Designing a minibinder for a DUF3761 domain-containing protein

How does a small helical protein grip a surface that is oily in one place and charged just beside it? This site on a DUF3761 domain-containing protein from Mycobacteriales mixes aromatic and aliphatic side chains with acids, arginines and exposed loop backbone. Covering the nonpolar parts risks cutting their polar neighbours off from water.

The target sequence: MPSTVDPGRPGETAATSPAAGPADGDPPSTTVAAEDYRLREGGLGGDVYFVSPTGNIHCRLGDWTVAAAGCQAKGAPVPPGGEKECAGNEIYPASSLSRGYLLYPDRARPICFNQGYLGAPNAKKLPYNSSVAANGYTCTSRVEGVTCLTAAGAHGFFMSTQALRSW

The starting 80-residue minibinder: MNKDLEEFLKKIAKSLSSEQLEELIFLLQVKPKDFKKIFKKFGVSSEQIEEIEKFKKKFGGQLFFVLVTKILAKILKEKQ

Folding the sequences together gives this model.
Amino acid sequence: MPSTVDPGRPGETAATSPAAGPADGDPPSTTVAAEDYRLREGGLGGDVYFVSPTGNIHCRLGDWTVAAAGCQAKGAPVPPGGEKECAGNEIYPASSLSRGYLLYPDRARPICFNQGYLGAPNAKKLPYNSSVAANGYTCTSRVEGVTCLTAAGAHGFFMSTQALRSW
Amino acid sequence: MNKDLEEFLKKIAKSLSSEQLEELIFLLQVKPKDFKKIFKKFGVSSEQIEEIEKFKKKFGGQLFFVLVTKILAKILKEKQ
């Protein structure tokens, strides 16, 4: 009985599948209260800080005007389009830089850092499948990596310690 | 100490366009260990850079440039 090559049956029930519809492009996430991630002491200025659950990706959602969101990771590869920005110099070779993005209202900028800037001591972990929003930006932690978006989602980035992309 | 630093940074920023101030803030965020070279790029004198070093020593912490960039961003917002 030739049943395996009859594809006319598999697709008829897909219209009701959860999470696969066009209205919901990503898996559900739980939004955490941004105040639970806000750090006010020292020079941290009341910014929202978090780290990925593995401790590898450090992120900030700040309260000042020109770069409200960003993430960095020491072990991440050079982001696409960031080769010039991520070139080393005689003091700090390219291999010693951490990699990531700064997110602006109109773009994501691939960045390399020669010092931790987006991390904070004792920043709390953002659990997998959780989101935090501040200053018009939203970041979501997944097992695959961290995604940060502008409010309308027109611009954003994804990063892990293995792959980076932006739009 | 923040009042003195803010007044000092206002003097530096007074001679910069909004675009130059945006670039200064950006570079101090991403390459703070190069701060002397960065400030020289924007025409800050050696004497002023020595003052920045004095402020940095008084602050005593790795977060000095978070404070500096926040003050400069406030100044930039006031220019707009």
């Amino acid at each position: 009985m030739p049943s395996t090559v009859d594809p006319g049956r598999p697709g008829e029930t897909a219209a009701t599948s959860p999470a696969a519809g066009p209205a919901d492009g990503d898996p559900p996430s739980t939004t955490v209260a941004a105040e639970d991630y806000r750090l006010r002491e020292g020079g941290l200025g009341g910014d929202v800080y978090f780290v990925s659950p593995t401790g590898n990706i450090h992120c900030r959602l700040g309260d000042w005007t020109v770069a409200a969101a960003g993430c960095q990771a020491k072990g991440a590869p050079v982001p696409p389009g960031g080769e010039k920005e991520c070139a080393g110099n005689e003091i700090y070779p390219a291999s010693s830089l951490s990699r990531g993005y700064l997110l602006y209202p109109d773009r994501a900028r691939p960045i390399c850092f020669n010092q931790g800037y987006l991390g904070a001591p004792n920043a709390k972990k953002l659990p997998y499948n959780s989101s935090v929003a501040a200053n018009g930006y939203t970041c979501t932690s997944r097992v695959e990596g961290v995604t940060c978006l502008t409010a309308a989602g027109a611009h954003g980035f994804f990063m892990s310690t293995q792959a980076l992309r932006s739009w | 100490m923040n009042k003195d630093l803010e007044e000092f940074l206002k003097k530096i920023a007074k001679s910069l366009s909004s675009e130059q101030l945006e670039e200064l803030i950006f570079l101090l965020q991403v390459k703070p260990k190069d701060f002397k070279k960065i400030f020289k790029k924007f025409g800050v004198s050696s004497e002023q850079i020595e003052e920045i070093e004095k402020f940095k020593k008084k602050f005593g912490g790795q977060l000095f440039f978070v404070l500096v960039t926040k003050i400069l961003a406030k100044i930039l917002k006031e220019k707009q």

All structures and binding effects here are computed, and none has been measured. Each trial makes substitutions in the best design so far, and they are carried forward only if the variant ranks higher.

Trial 1 makes Q29I/V30T/Q62N, and the variant ranks higher. On binder helix 2, I29 keeps the glutamine's contact with target Y117 but gives up target W64. T30, like the similarly shaped valine, rests against target I111 and F113 and shares a backbone hydrogen bond with target N114. N62 on helix 5 stays peripheral. A nonpolar side chain may suit the tyrosine ring better, though no substitution is isolated. All three are kept.

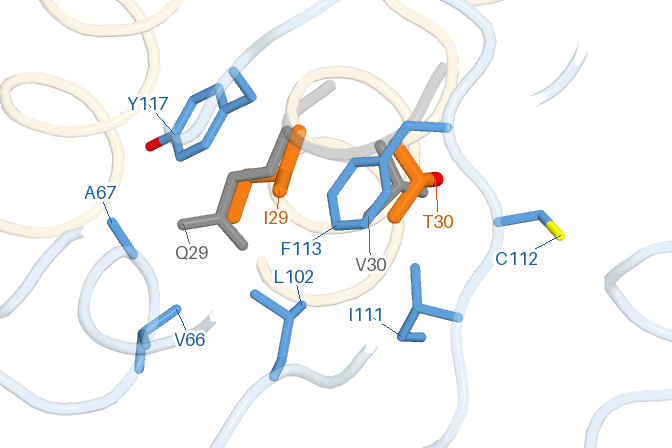
V30T and Q29I near target I111, F113 and Y117, with old side chains gray, new ones orange and target residues blue. Only one of the repeated predictions is pictured each time, with dashes for its possible hydrogen bonds; the discussion ignores those that don't recur across predictions.

Trial 2, F26M/K33L/F59Y, ranks about the same and is set aside. On helix 2, methionine keeps target L102 and R109 but loses the ring's contacts with target E85 and I111. In the binder's loops, L33 preserves the lysine's contacts, suggesting that the charge is dispensable, and Y59 finds no steady partner.

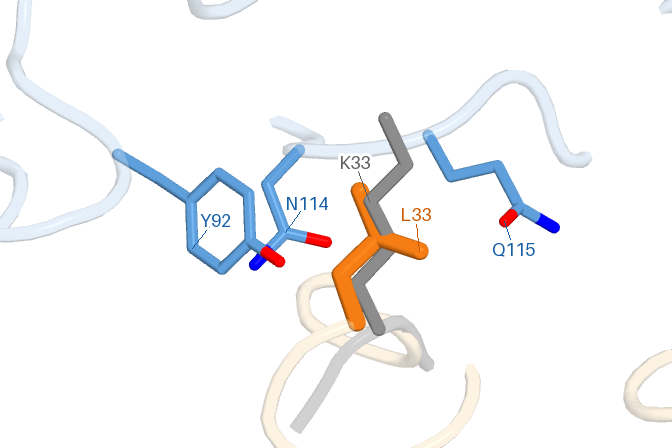
K33L beside target Y92, N114 and Q115.

With K31Y/F65I/V66D, trial 3 is a far poorer predicted binder. It cannot be placed reliably on the target, so only the old contacts offer clues. Binder V66 on helix 5 lay against target Y117, where burying an aspartate could be costly, and loop residue K31 hydrogen-bonded to the backbone of target C112.

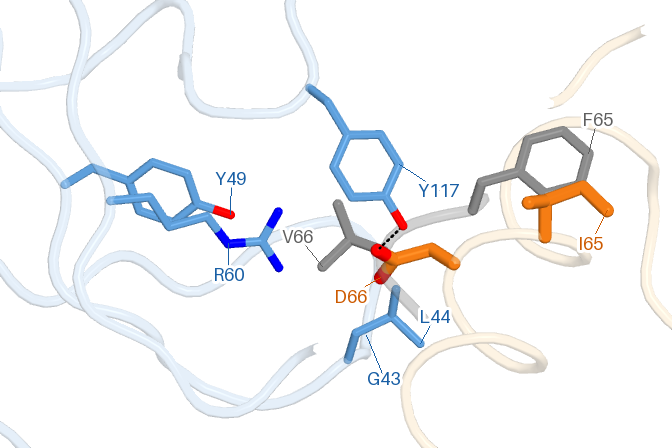
V66D and F65I near target L44, Y49 and Y117.

Trial 4 introduces I29L/K70I and ranks far lower, with no dependable binding mode. K70 on binder helix 5 formed salt bridges with target D47 and D63, which isoleucine cannot do. That is a plausible cause, although leucine's different branching may also fit poorly against target Y117.

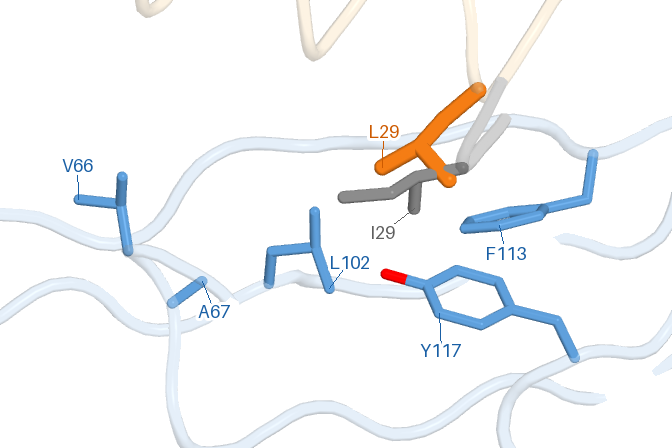
I29L near target A67, F113 and Y117.

In trial 5, D34E/F65R has an essentially neutral predicted effect. The longer loop residue E34 hydrogen-bonds to target N89 instead of N114, and R65 on helix 5 settles against target Y117. Binder E22 and E23 gain salt bridges to target arginines, but binder T30 and K31 lose their hydrogen bonds to the target backbone. Gains and losses may cancel, and neither substitution is kept.

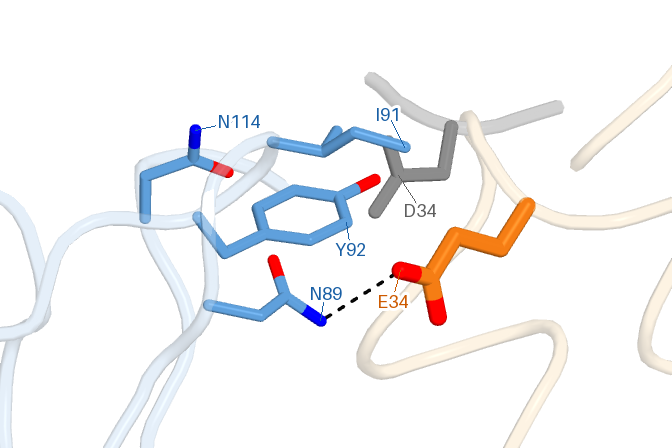
D34E with target N89, I91, Y92 and N114.

I29W/K33A, trial 6, is predicted to destabilize the complex severely, leaving the binder's position uncertain. Tryptophan may be too large for the isoleucine's place beside target Y117, while alanine removes most of a side chain that lay along target Y92, N114 and Q115.

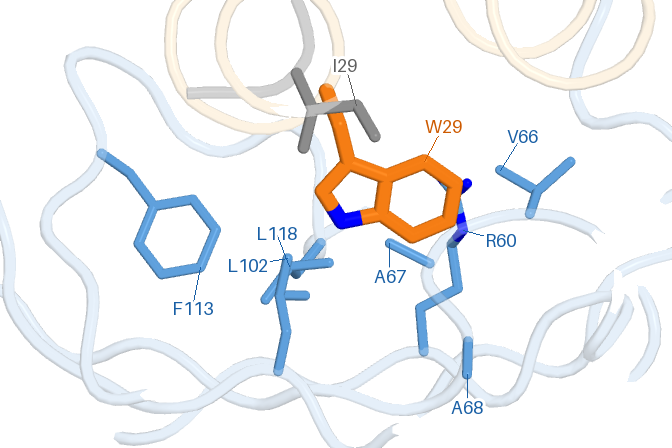
I29W among target A67, L102, F113 and L118.

Trial 7 tries T30Y/K33T, which ranks much lower and yields no trustworthy complex. Binder T30 sat close enough to pair its backbone with target N114, so a bulky ring could force the chains apart. The shorter, branched T33 might also disturb the binder's loop.

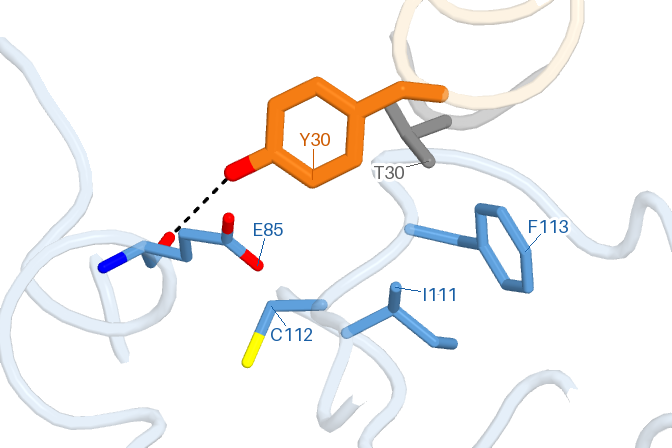
T30Y near target E85, I111, C112 and F113.

Trial 8 changes helix 5 with L63V/V66M/K70I, and the predicted effect is strongly negative. The new contacts cannot be assigned with confidence. The charge that paired with target D47 and D63 is gone again, and the side chains that met target L44 and Y117 are reshaped.

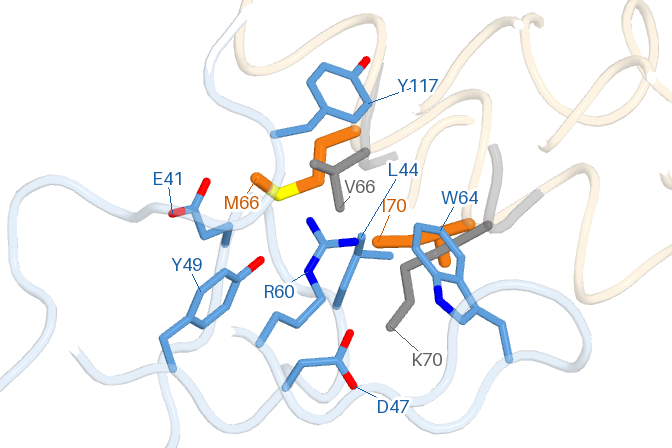
K70I and V66M near target D47, R60, W64 and Y117.

For I25F/P32L/K70A in trial 9, the modelled interaction gets much weaker, with no clear placement. Alanine cannot replace the lysine's salt bridges either. Still, enlarging binder I25 on helix 2, which touched target V66, or replacing the loop proline beside target Q115 could contribute.

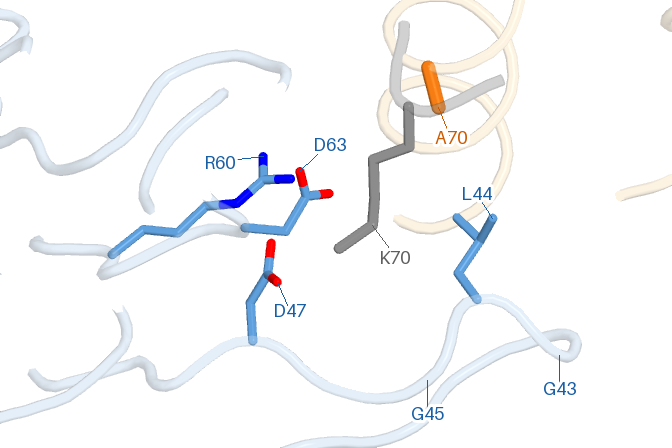
K70A near target D47, R60 and D63.

Trial 10, F26M/P32Q, gives a better predicted binder. M26 touches only target R109, a smaller footprint than the phenylalanine's. Loop residue Q32 stays against target Q115 and adds hydrogen bonds, through its own backbone to target N114 and to the backbone of target G116. Binder I29 also reaches target F113. Glutamine offers flexibility and hydrogen-bond donors that proline lacks, which may suit this target loop, but it is not tested alone. Both substitutions join the best design so far.

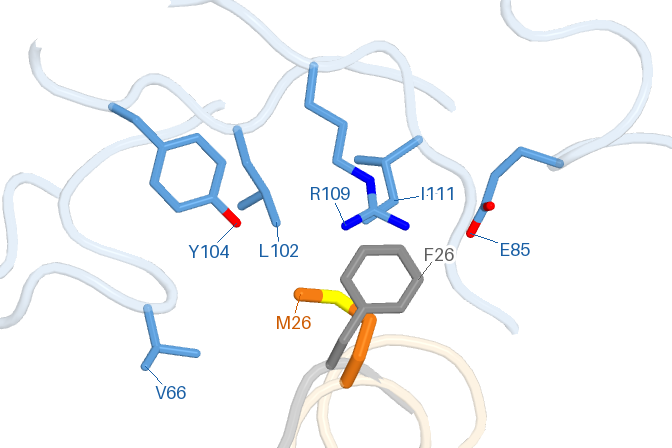
F26M near target E85, L102, R109 and I111.

Trial 11 makes I29M/T30V/Q32A and ranks far lower. Binder M29 trades target F113 for A67, V30 picks up that phenylalanine, and A32 loses the hydrogen bond to target G116. That bond may matter, but these modest changes do not fully explain so large a drop.

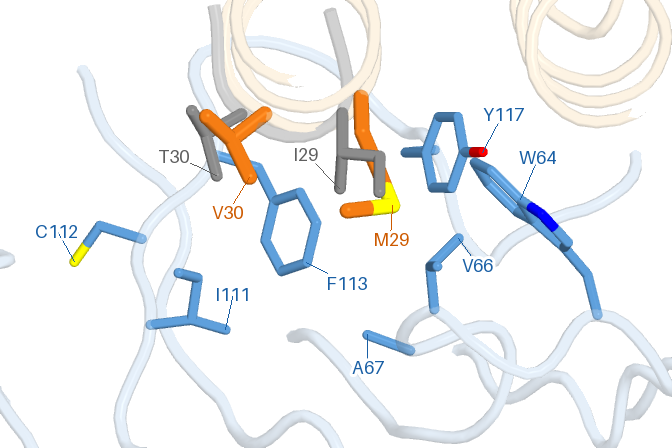
I29M and T30V with target A67, I111, F113 and Y117.

The predicted effect of K37E/F65M, trial 12, is sharply negative, and no reliable arrangement emerges. K37 on binder helix 3 only grazed target I91, as binder F65 did target Y117, so the old contacts leave this result unexplained.

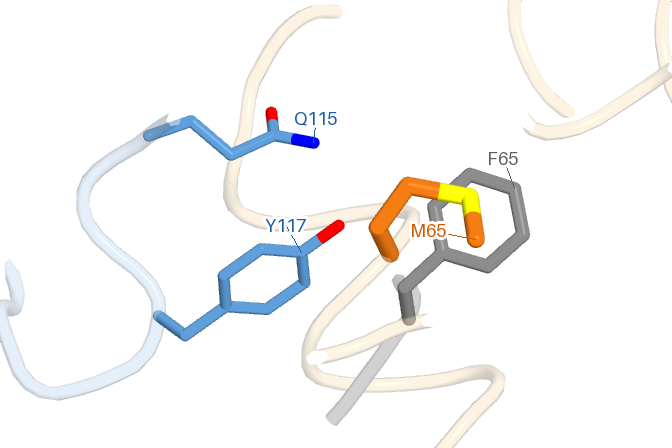
F65M beside target Q115 and Y117.

Trial 13 combines K33E/K70I and is a much poorer predicted binder, with no settled position. It removes the salt-bridging lysine and puts an acid in the binder's loop, both plausibly unhelpful at a site with several acids of its own.

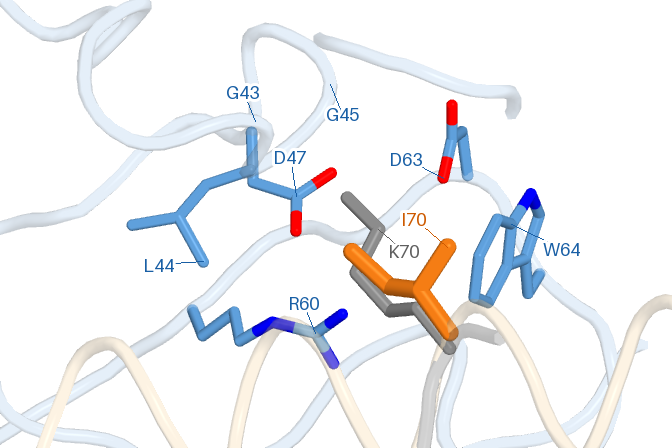
K70I near target D47, D63 and W64, with the variant laid onto the earlier design's pose.

In trial 14, K11E/K33L/F59Y makes the modelled interaction far weaker. Position 11 on helix 1 has no steady target contact before or after, and L33 retains the lysine's partners. Y59 loses the contact with target G42, and the binder shifts, separating its N62 from target P121 and its V66 from target L44. K33L/F59Y was tolerated in trial 2, so K11E or the changed background might be responsible.

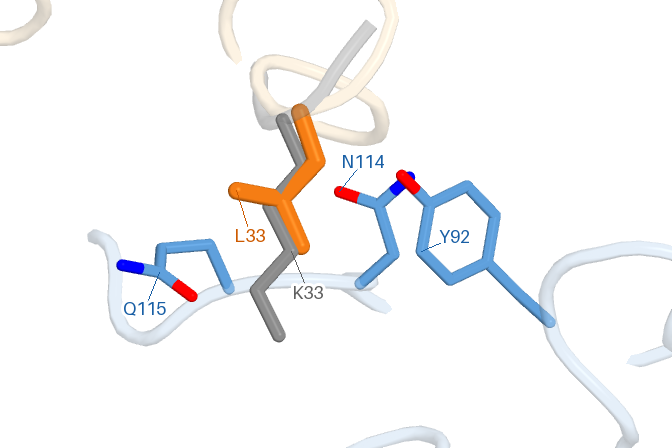
K33L with target Y92, N114 and Q115.

Trial 15 brings I29L/K37R/L63V, which ranks much lower. Binder L29 meets target W64 instead of F113 and Y117, and the shorter V63 lets go of target L44, A120 and P121. New contacts, including R37 against target I91, apparently cannot compensate. Shape seems to matter even when chemical character is conserved.

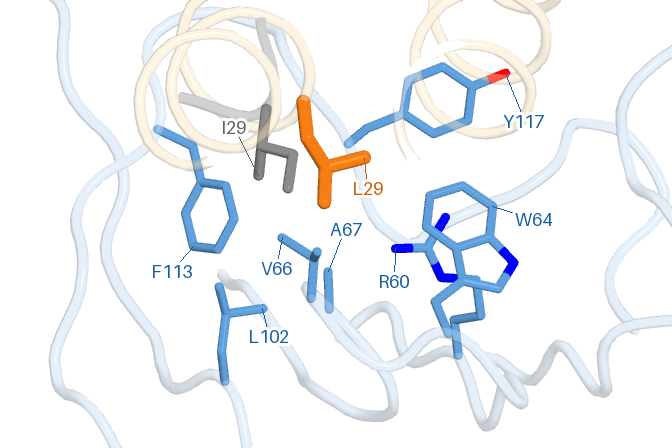
I29L among target W64, F113 and Y117.

N62E/F65K/K70Q on helix 5, trial 16, is predicted to destabilize the complex greatly. The binder shifts, with neutral Q70 lying against target L44 and the salt bridges gone. K65 hydrogen-bonds to target Y92 and N114, but E62 has no steady partner and binder T30 loses its backbone pairing. Every variant lacking K70 has ranked far lower, which suggests that it is an anchor, although it is never changed alone.

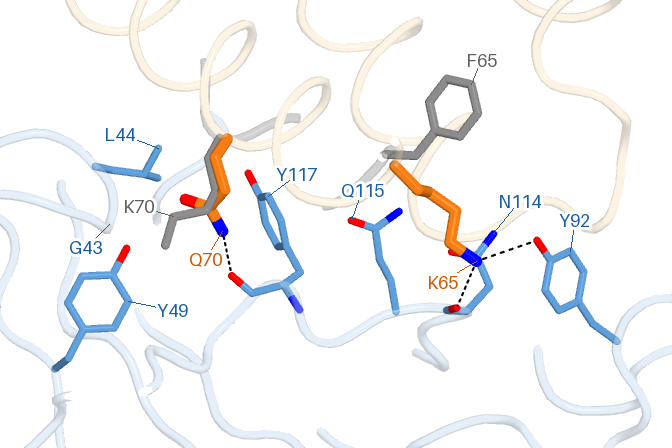
K70Q and F65K near target L44, Y92 and N114, with the old binder laid onto the new pose.

Trial 17, T30F/V66F/T69L, ranks far lower and gives no credible bound arrangement. Two compact binder side chains become rings, possibly crowding target I111 and Y117. Leucine also lacks the hydroxyl with which T69, on helix 5, could hydrogen-bond to that tyrosine.

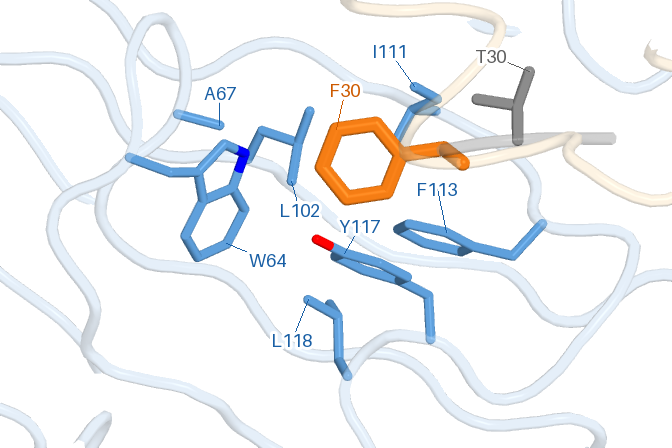
T30F near target I111, F113 and Y117.

Trial 18 makes K33L/D34P/L63E, and the modelled interaction gets stronger. In the binder's loop, L33 only brushes target Y92, while P34 rests on target I91 and gives up the aspartate's hydrogen bond to target N114. E63 on helix 5 retains target L44 but loses A120 and P121. The binder shifts, forming hydrogen bonds from its backbone at L28 and I29 to target Q115, and at K31 to target N114. Proline may stiffen the loop in a useful shape, though the credit belongs to the set, and all three are kept.

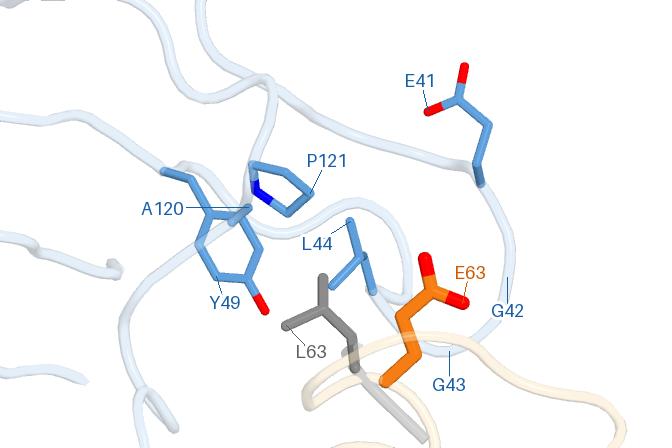
L63E near target L44, A120 and P121.

This variant is the best overall and ranks far higher than the start. It carries F26M/Q29I/V30T/P32Q/K33L/D34P/Q62N/L63E.

The final sequence: MNKDLEEFLKKIAKSLSSEQLEELIMLLITKQLPFKKIFKKFGVSSEQIEEIEKFKKKFGGNEFFVLVTKILAKILKEKQ

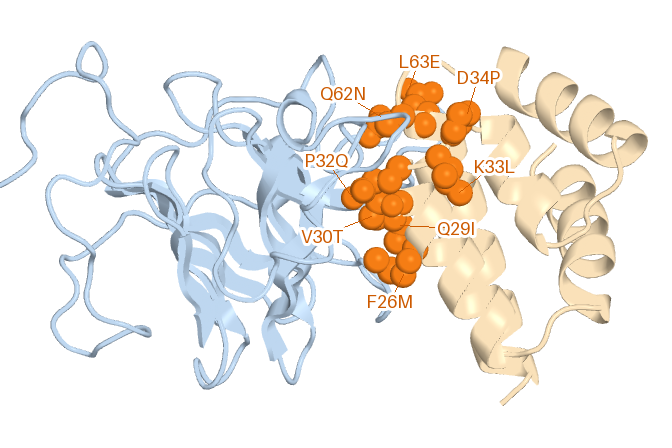
The final complex, with the target pale blue, the binder pale orange and side chains that differ from the start as orange spheres.

On binder helix 2, the predictions favor compact, branched side chains: isoleucine at 29 against target A67, F113 and Y117, and threonine at 30, touching target I111 and pairing its backbone with target N114. In the following loop they favor a hydrogen-bonding glutamine at 32, which ends up reaching the backbone of target E85 and C112, and accommodate proline at 34 against target I91.

On binder helix 5, they favor surrounding target Y117 with a small nonpolar V66, a hydrogen-bonding T69 and an N62 that bonds to the target backbone, while a positive K70 pairs with target D47 and D63. Since substitutions always came in groups, the cautions are inferences: avoid aromatic bulk at binder positions 29, 30 and 66, leucine or methionine at 29, an acid at 66, and above all the loss of the lysine at 70.